The target was the acyl carrier protein from Pseudoxanthomonas.

Target sequence: MNEKDRILDRLRTMLQERFDADPNQVTEETKLSQLGVDSILMADMMIDIESDLDFTFKTLDLPKNPSVGDVVRLIQESMQPAG

Starting nanobody (VHH), numbered sequentially along the chain: DVQLVESGGGLVQAGGSLRLSCAASGFTDLPDLMYWGRQAPGKGREWVSGISWDGSVIAYASSVKGRFTISRDNAKNTLYLQMNNLKPEDTALYYCVKMVIDEDDETGRIIFTLYWGQGTQVTVSS

Here is the predicted structure of the unmutated complex.
């Protein structure tokens, strides 16, 4: 399982646990607003995933109405070594 | 510019209590989320408890639920953690985090800015 799939699976679990989202219906295209996740709840989720995956977000910049895929990419960017 | 300073840690006997404080300097009018994390020797970081700026979202890790109480005083820009019935497994470096949420009207993007404290040591003896 690659890093992206691992991150997505962790997000699905958190979304199920925190927001009762069906993980089978969560894809990269799913908008967080469709799951009832506003920006404060999204921030809470993102802090939780820092602890779960043992990393630190460097800079968090997301498009308006972000998708699950947008969060996955942000996590991947934050976990990559600077070079 | 926000800086976070934790205090209130120390050595306490099992069953005892401590109250941690996290004083934030600097100010924004933007909503935030603050939380406590901890890291025990030889272990990964563990999320402990979080609270939103208006108190509408409060959560606890299962290992501390019922024993720890998070609160904040927005007038003093300070986050608190009341820890009761402490156990040796609660021994850790406790740190606070503040996540400021800024929706940029011009670009339509949401910017999260994270600030960390350096932590305060809690040691619970048996």
């Amino acid at each position: 399982m690659n890093e992206k799939d691992r991150i997505l699976d962790r997000l699905r679990t958190m979304l199920q646990e925190r927001f009762d989202a069906d993980p089978n219906q969560v894809t990269e295209e799913t908008k967080l607003s469709q799951l009832g996740v506003d920006s404060i709840l999204m921030a809470d989720m993102m802090i939780d995933i820092e602890s779960d995956l043992d990393f630190t977000f460097k800079t968090l910049d997301l498009p308006k109405n972000p998708s699950v895929g947008d969060v996955v990419r942000l996590i991947q960017e934050s976990m990559q070594p600077a070079g | 510019d926000v800086q976070l300073v934790e205090s209130g840690g120390g050595l306490v006997q099992a069953g005892g209590s401590l109250r941690l404080s996290c004083a934030a300097s600097g100010f924004t009018d933007l909503p935030d989320l603050m939380y406590w994390g901890r890291q025990a020797p030889g272990k990964g970081r563990e999320w402990v408890s979080g609270i939103s700026w208006d108190g509408s979202v409060i959560a606890y890790a299962s290992s501390v639920k019922g024993r720890f109480t998070i609160s904040r005083d927005n007038a003093k820009n300070t986050l608190y953690l009341q820890m009761n019935n402490l156990k040796p497994e609660d021994t850790a470096l406790y740190y606070c985090v503040k996540m400021v949420i800024d929706e940029d009207d011009e670009t339509g993007r949401i910017i999260f800015t994270l600030y960390w404290g350096q932590g305060t040591q809690v040691t619970v003896s048996s």

All structures and effects of sequence changes described here were inferred from computational predictions, and none was measured.

## Variant 1

The substitutions Y35M, in CDR1 of the nanobody, and E103N, in CDR3, together decreased predicted affinity. An aromatic ring and a negative charge were removed at once. Neither this variant nor the starting design could be placed reliably on the target, so no contact explained the difference.

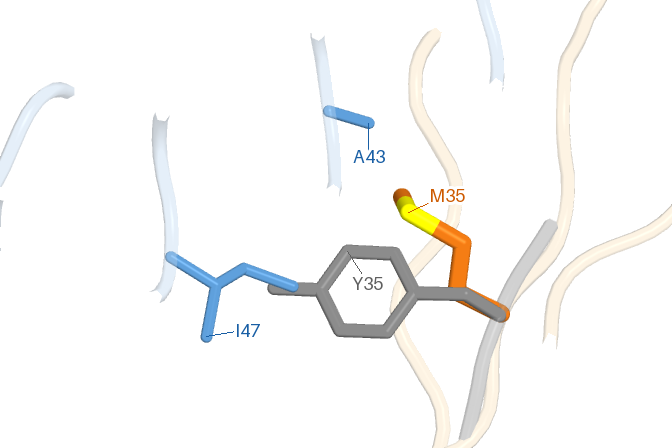
Y35M near target Ala43 and Ile47, with the earlier nanobody overlaid on the new pose (old side chain gray, new one orange, target residues blue). Only one of the repeated predictions is pictured each time, with dashes for its possible hydrogen bonds; the description keeps to bonds found in a majority of the models.

## Variant 2

With F112K in CDR3, predicted affinity fell. A hydrophobic ring gave way to a flexible, charged chain that is costly to bury, although the binding mode remained too uncertain to confirm that explanation.

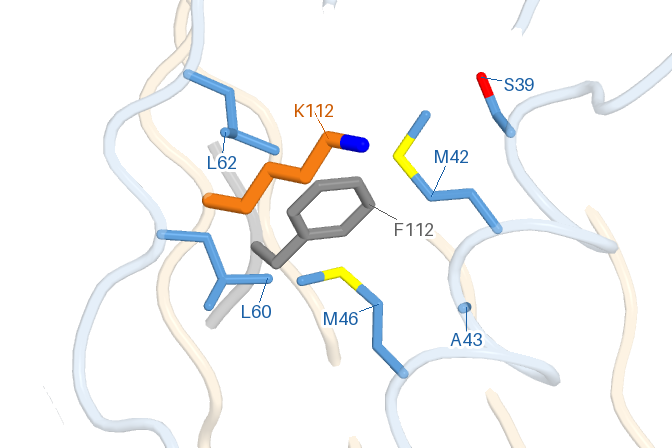
F112K beside target Met42, Ala43, Met46 and Leu60.

## Variant 3

Y35F alone lowered predicted affinity. Because only a hydroxyl was removed, that group appeared to matter at nanobody position 35, but no dependable pose identified a partner for it.

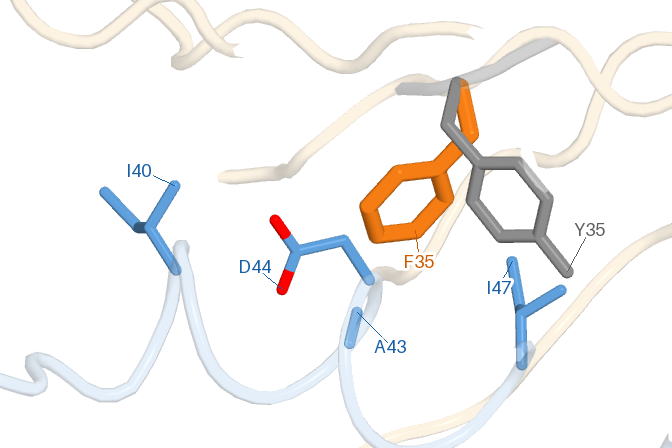
Y35F near target Ala43, Asp44 and Ile47, with the earlier nanobody overlaid on the new pose.

## Variant 4

Combining Y35W with R109I in CDR3 decreased predicted affinity. The nanobody gained a bulkier ring and lost a positive charge that might suit this acidic target. The complex was still ill defined, and the two effects could not be separated.

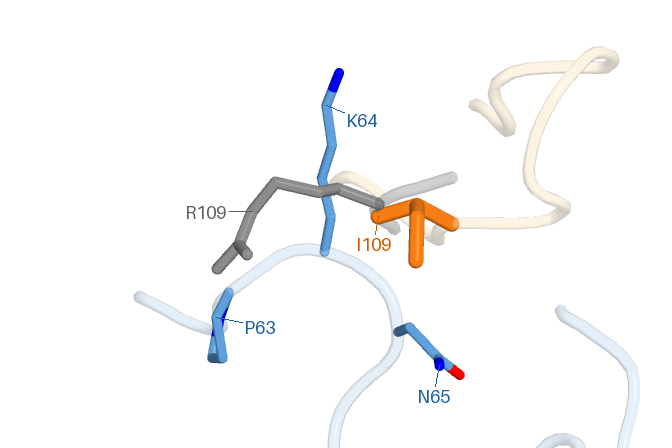
R109I near target Pro63, Lys64 and Asn65, with the earlier nanobody overlaid on the new pose.

## Variant 5

Y35L paired with R109Y also reduced predicted affinity, with no reliable contacts to interpret. Every replacement of nanobody Tyr35 so far had fared worse, though only phenylalanine had been tested alone.

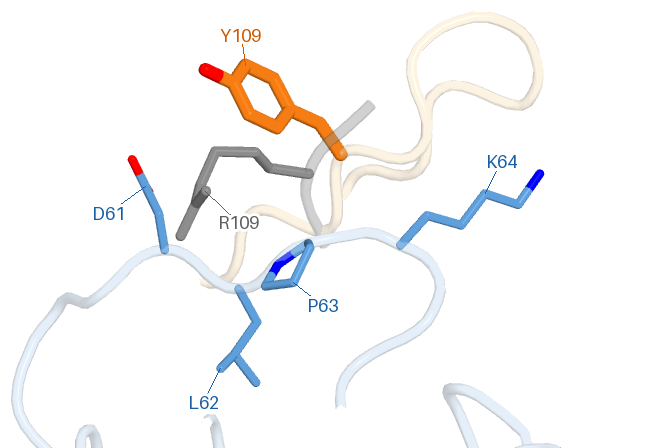
R109Y beside target Asp61, Leu62, Pro63 and Lys64.

## Variant 6

The substitution F112V led to a drop in predicted affinity. Valine kept the hydrophobic character of nanobody Phe112 but had much less reach. Although the pose was unresolved, this suggested that size or shape also mattered.

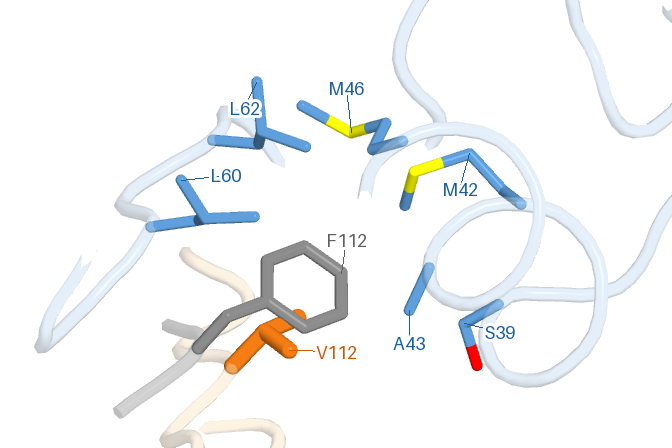
F112V beside target Met42, Met46, Leu60 and Leu62.

## Variant 7

G108S and L114F, both in CDR3, left predicted affinity essentially unchanged. The added hydroxyl and ring produced no convincing binding mode, and the starting design remained the parent sequence.

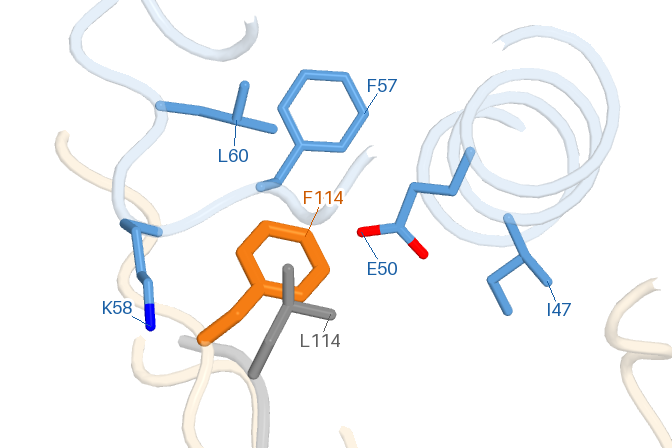
L114F near target Ile47, Glu50, Phe57 and Leu60.

## Variant 8

After F112Y, predicted affinity was about the same, and the substitution was not kept. The pose stayed uncertain, but tolerance of tyrosine, unlike lysine or valine, implied a preference for an aromatic ring at nanobody position 112.

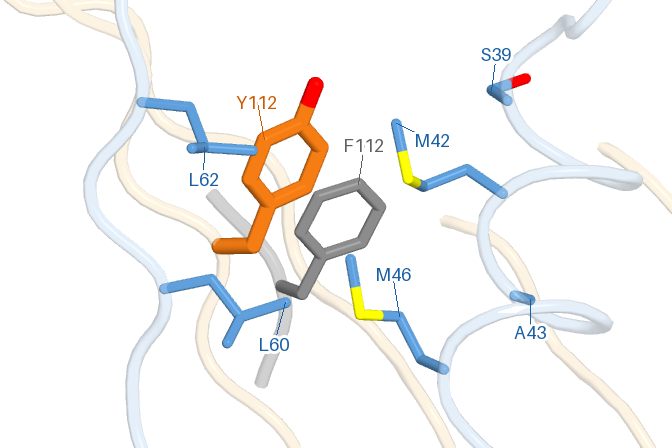
F112Y beside target Met42, Ala43, Met46 and Leu60.

## Variant 9

I111Y in CDR3 increased predicted affinity. The nanobody now took up a well-defined position, with Tyr111 lying against target Asp61. A flat ring with a polar edge may have suited this charged surface better than the branched hydrocarbon of isoleucine. This variant became the parent sequence.

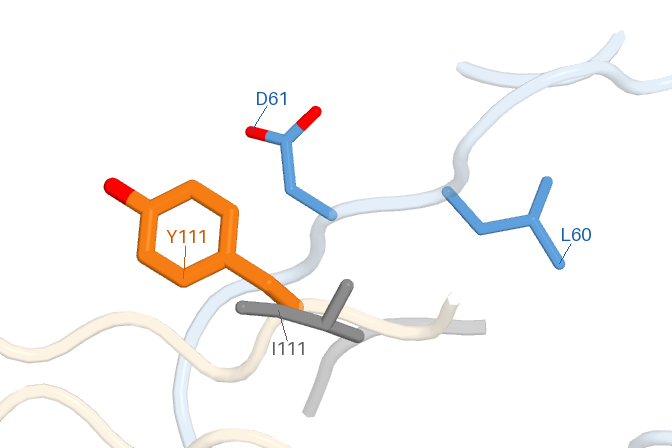
I111Y beside target Leu60 and Asp61.

## Variant 10

When G108E was added, predicted affinity rose again. Nanobody Gly108 had only grazed target Pro63 and Lys64, whereas Glu108 formed a hydrogen bond with Lys64, main chain to main chain. Since that bond did not involve the carboxylate, the benefit may have come from restraining a flexible loop.

Elsewhere, nanobody Leu33 gained contact with target Ala43 and Ile47, and nanobody Val57 with target Asp44, while framework Arg45 lost a backbone hydrogen bond to target Ser51. Glu108 joined Tyr111 in the parent sequence.

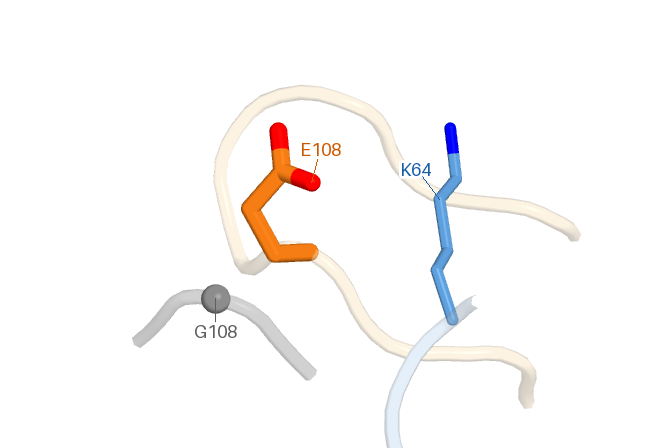
G108E beside target Lys64.

## Variant 11

Introducing W53T in CDR2 with D105W in CDR3 decreased predicted affinity. Nanobody Trp53 had rested on target Ile40, but the smaller threonine made no consistent contact. Nanobody Asp105 had formed a salt bridge with target Lys64, which the uncharged tryptophan merely brushed. Either loss could have been responsible.

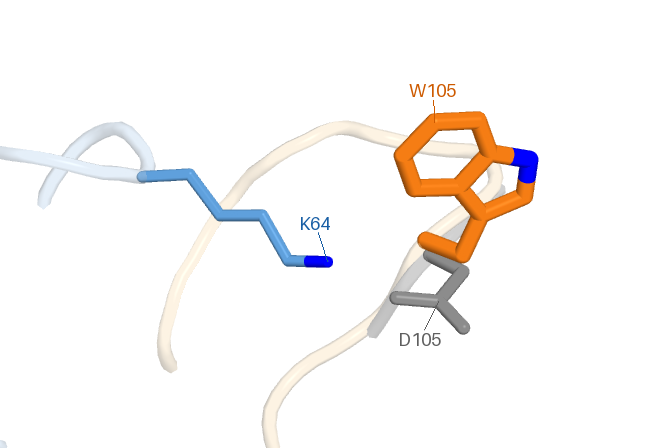
D105W beside target Lys64.

## Variant 12

M99K and E103S, both in CDR3, caused a large decrease in predicted affinity, and the complex lost its defined pose. In the parent sequence, nanobody Met99 had packed against target Ala43 and Ile47, and nanobody Glu103 had hydrogen-bonded to target Ser39. Lysine plausibly brought a charge onto a nonpolar helical surface, while serine may have been too short to preserve the bond. Their separate contributions were unknown.

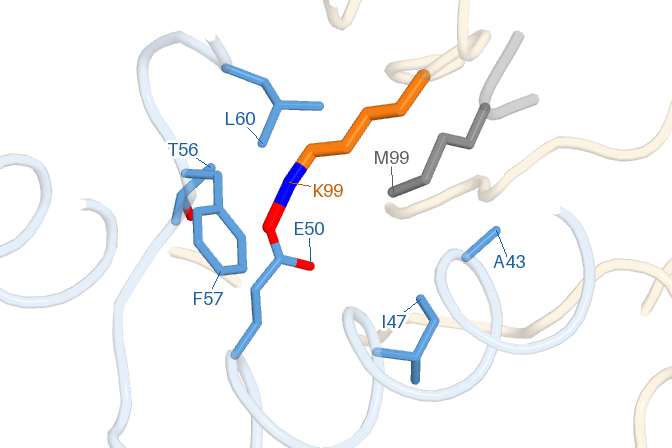
M99K near target Ala43, Ile47, Glu50 and Phe57.

## Variant 13

The reversion E108G, together with Y111R, lowered predicted affinity. No reliable pose remained to support the nanobody's main-chain bond to target Lys64 or its packing against target Asp61. Gly108 had been compatible with a defined complex in variant 9, which implicated Arg111: an opposite charge near Asp61 apparently could not replace the ring.

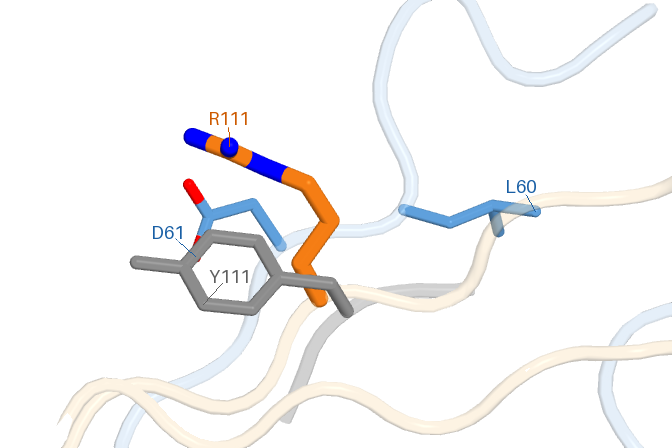
Y111R beside target Leu60 and Asp61.

## Variant 14

Shortening a CDR3 side chain by I110V decreased predicted affinity. Nanobody Val110 retained the main-chain hydrogen bond with target Leu62 and the packing against target Lys64, but no longer reached target Met42. One extra carbon thus seemed to supply a useful hydrophobic contact.

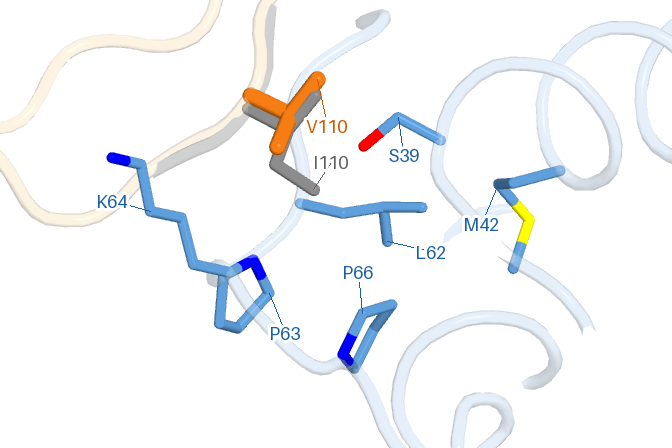
I110V beside target Met42, Leu62 and Lys64.

## Variant 15

With L33V in CDR1, predicted affinity declined. Nanobody Leu33 had covered target Ala43, Asp44 and Ile47, whereas valine touched target Ile40 in a shifted pose. Nanobody Phe112 gained contact with target Leu62, but nanobody Arg45, Val57 and Met99 lost their respective interactions with target Thr56, Leu41 and Ile47. The shorter, β-branched side chain probably could not hold the helix in its previous position.

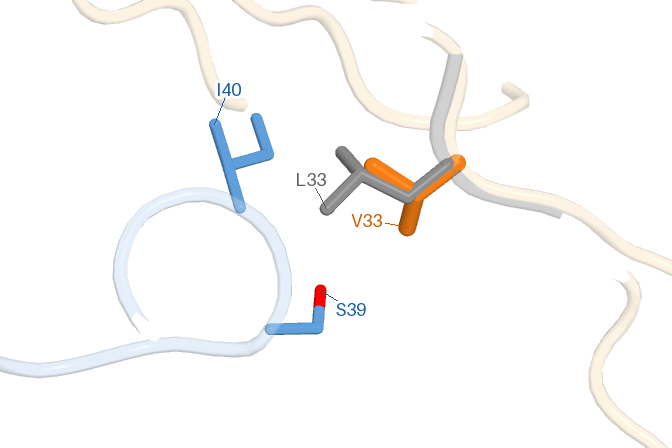
L33V near target Ser39 and Ile40, with the earlier nanobody overlaid on the new pose.

## Variant 16

The CDR3 pair D104Q and I110N sharply decreased predicted affinity and left the binding mode unresolved. Nanobody Asp104 had made only marginal contact with target Lys64, whereas nanobody Ile110 had packed against target Met42 and Lys64 and shared a main-chain bond with Leu62. Given the result with valine, the polar asparagine was the likelier cause, although it was not tested alone.

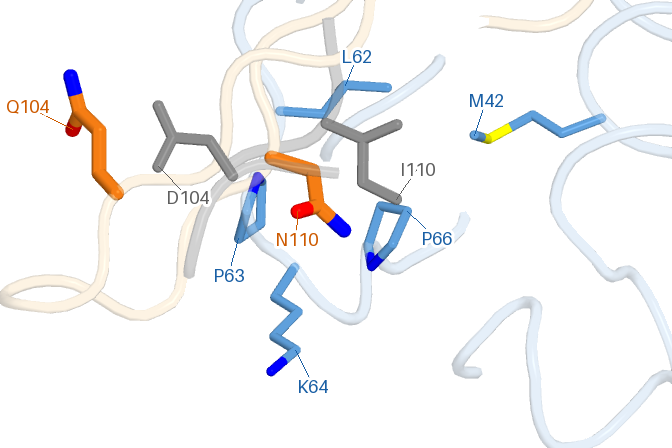
I110N and D104Q near target Met42, Leu62 and Lys64.

## Variant 17

L33Y in CDR1 combined with L114R in CDR3 produced a large increase in predicted affinity. Nanobody Tyr33 kept leucine's packing against target Ala43 and Asp44, gave up target Ile47, and added a hydrogen bond to Asp44. Nanobody Leu114 had only skimmed target Glu50, Phe57 and Leu60; Arg114 lay against target Ile47 and Leu60 and formed a salt bridge with Glu50. In addition, nanobody Glu103 gained packing against target Ser39, and nanobody Ile101 lost contact with target Ala43.

Both new side chains offered a nonpolar body and a polar tip, which probably suited a hydrophobic patch bordered by acids. Neither could be credited separately, and both were retained.

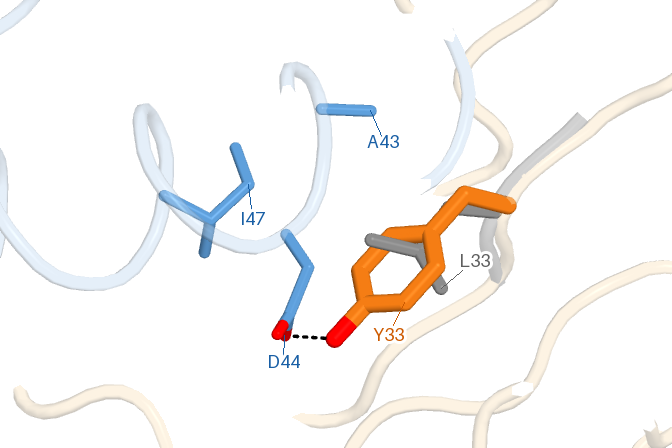
L33Y beside target Ala43, Asp44 and Ile47.

## What the target favored

Variant 17 was the best design overall. It carried L33Y, G108E, I111Y and L114R, and had a confidently modelled interface and much higher predicted affinity than the starting nanobody.

Final sequence: DVQLVESGGGLVQAGGSLRLSCAASGFTDLPDYMYWGRQAPGKGREWVSGISWDGSVIAYASSVKGRFTISRDNAKNTLYLQMNNLKPEDTALYYCVKMVIDEDDETERIYFTRYWGQGTQVTVSS

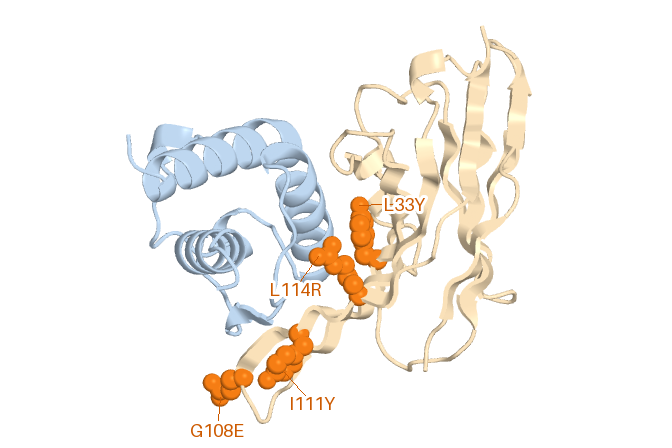
The final complex, with the target pale blue, the nanobody pale orange and side chains that differ from the start as orange spheres.

The predictions favored substantial hydrophobic side chains over the target helix bearing Ile40, Met42, Ala43, Met46 and Ile47. Nanobody Tyr35 and Met99 covered target Ile47, nanobody Val57 and Ile101 met target Ile40, and nanobody Ile110 reached target Met42. An aromatic ring was preferred at nanobody position 112, where phenylalanine contacted target Met42, Ala43, Met46 and Leu60.

Along the adjoining target segment, the models favored main-chain pairing of nanobody Phe112, Ile110 and Glu108 with target Leu60, Leu62 and Lys64, respectively, with nanobody Tyr111 resting on target Asp61. Complementary polar groups completed the border: nanobody Tyr33 for target Asp44, Arg114 for target Glu50, Arg109 for target Asp61, Asp105 for target Lys64 and Glu103 for target Ser39.

The predictions argued against shortening nanobody residues 33, 110 or 112, replacing Tyr35, or exchanging the ring at 111 or 112 for a positive charge. Less certainly, because the substitutions came in pairs, they also disfavored lysine at 99, asparagine at 110, and removal of Trp53 or the charged border residues.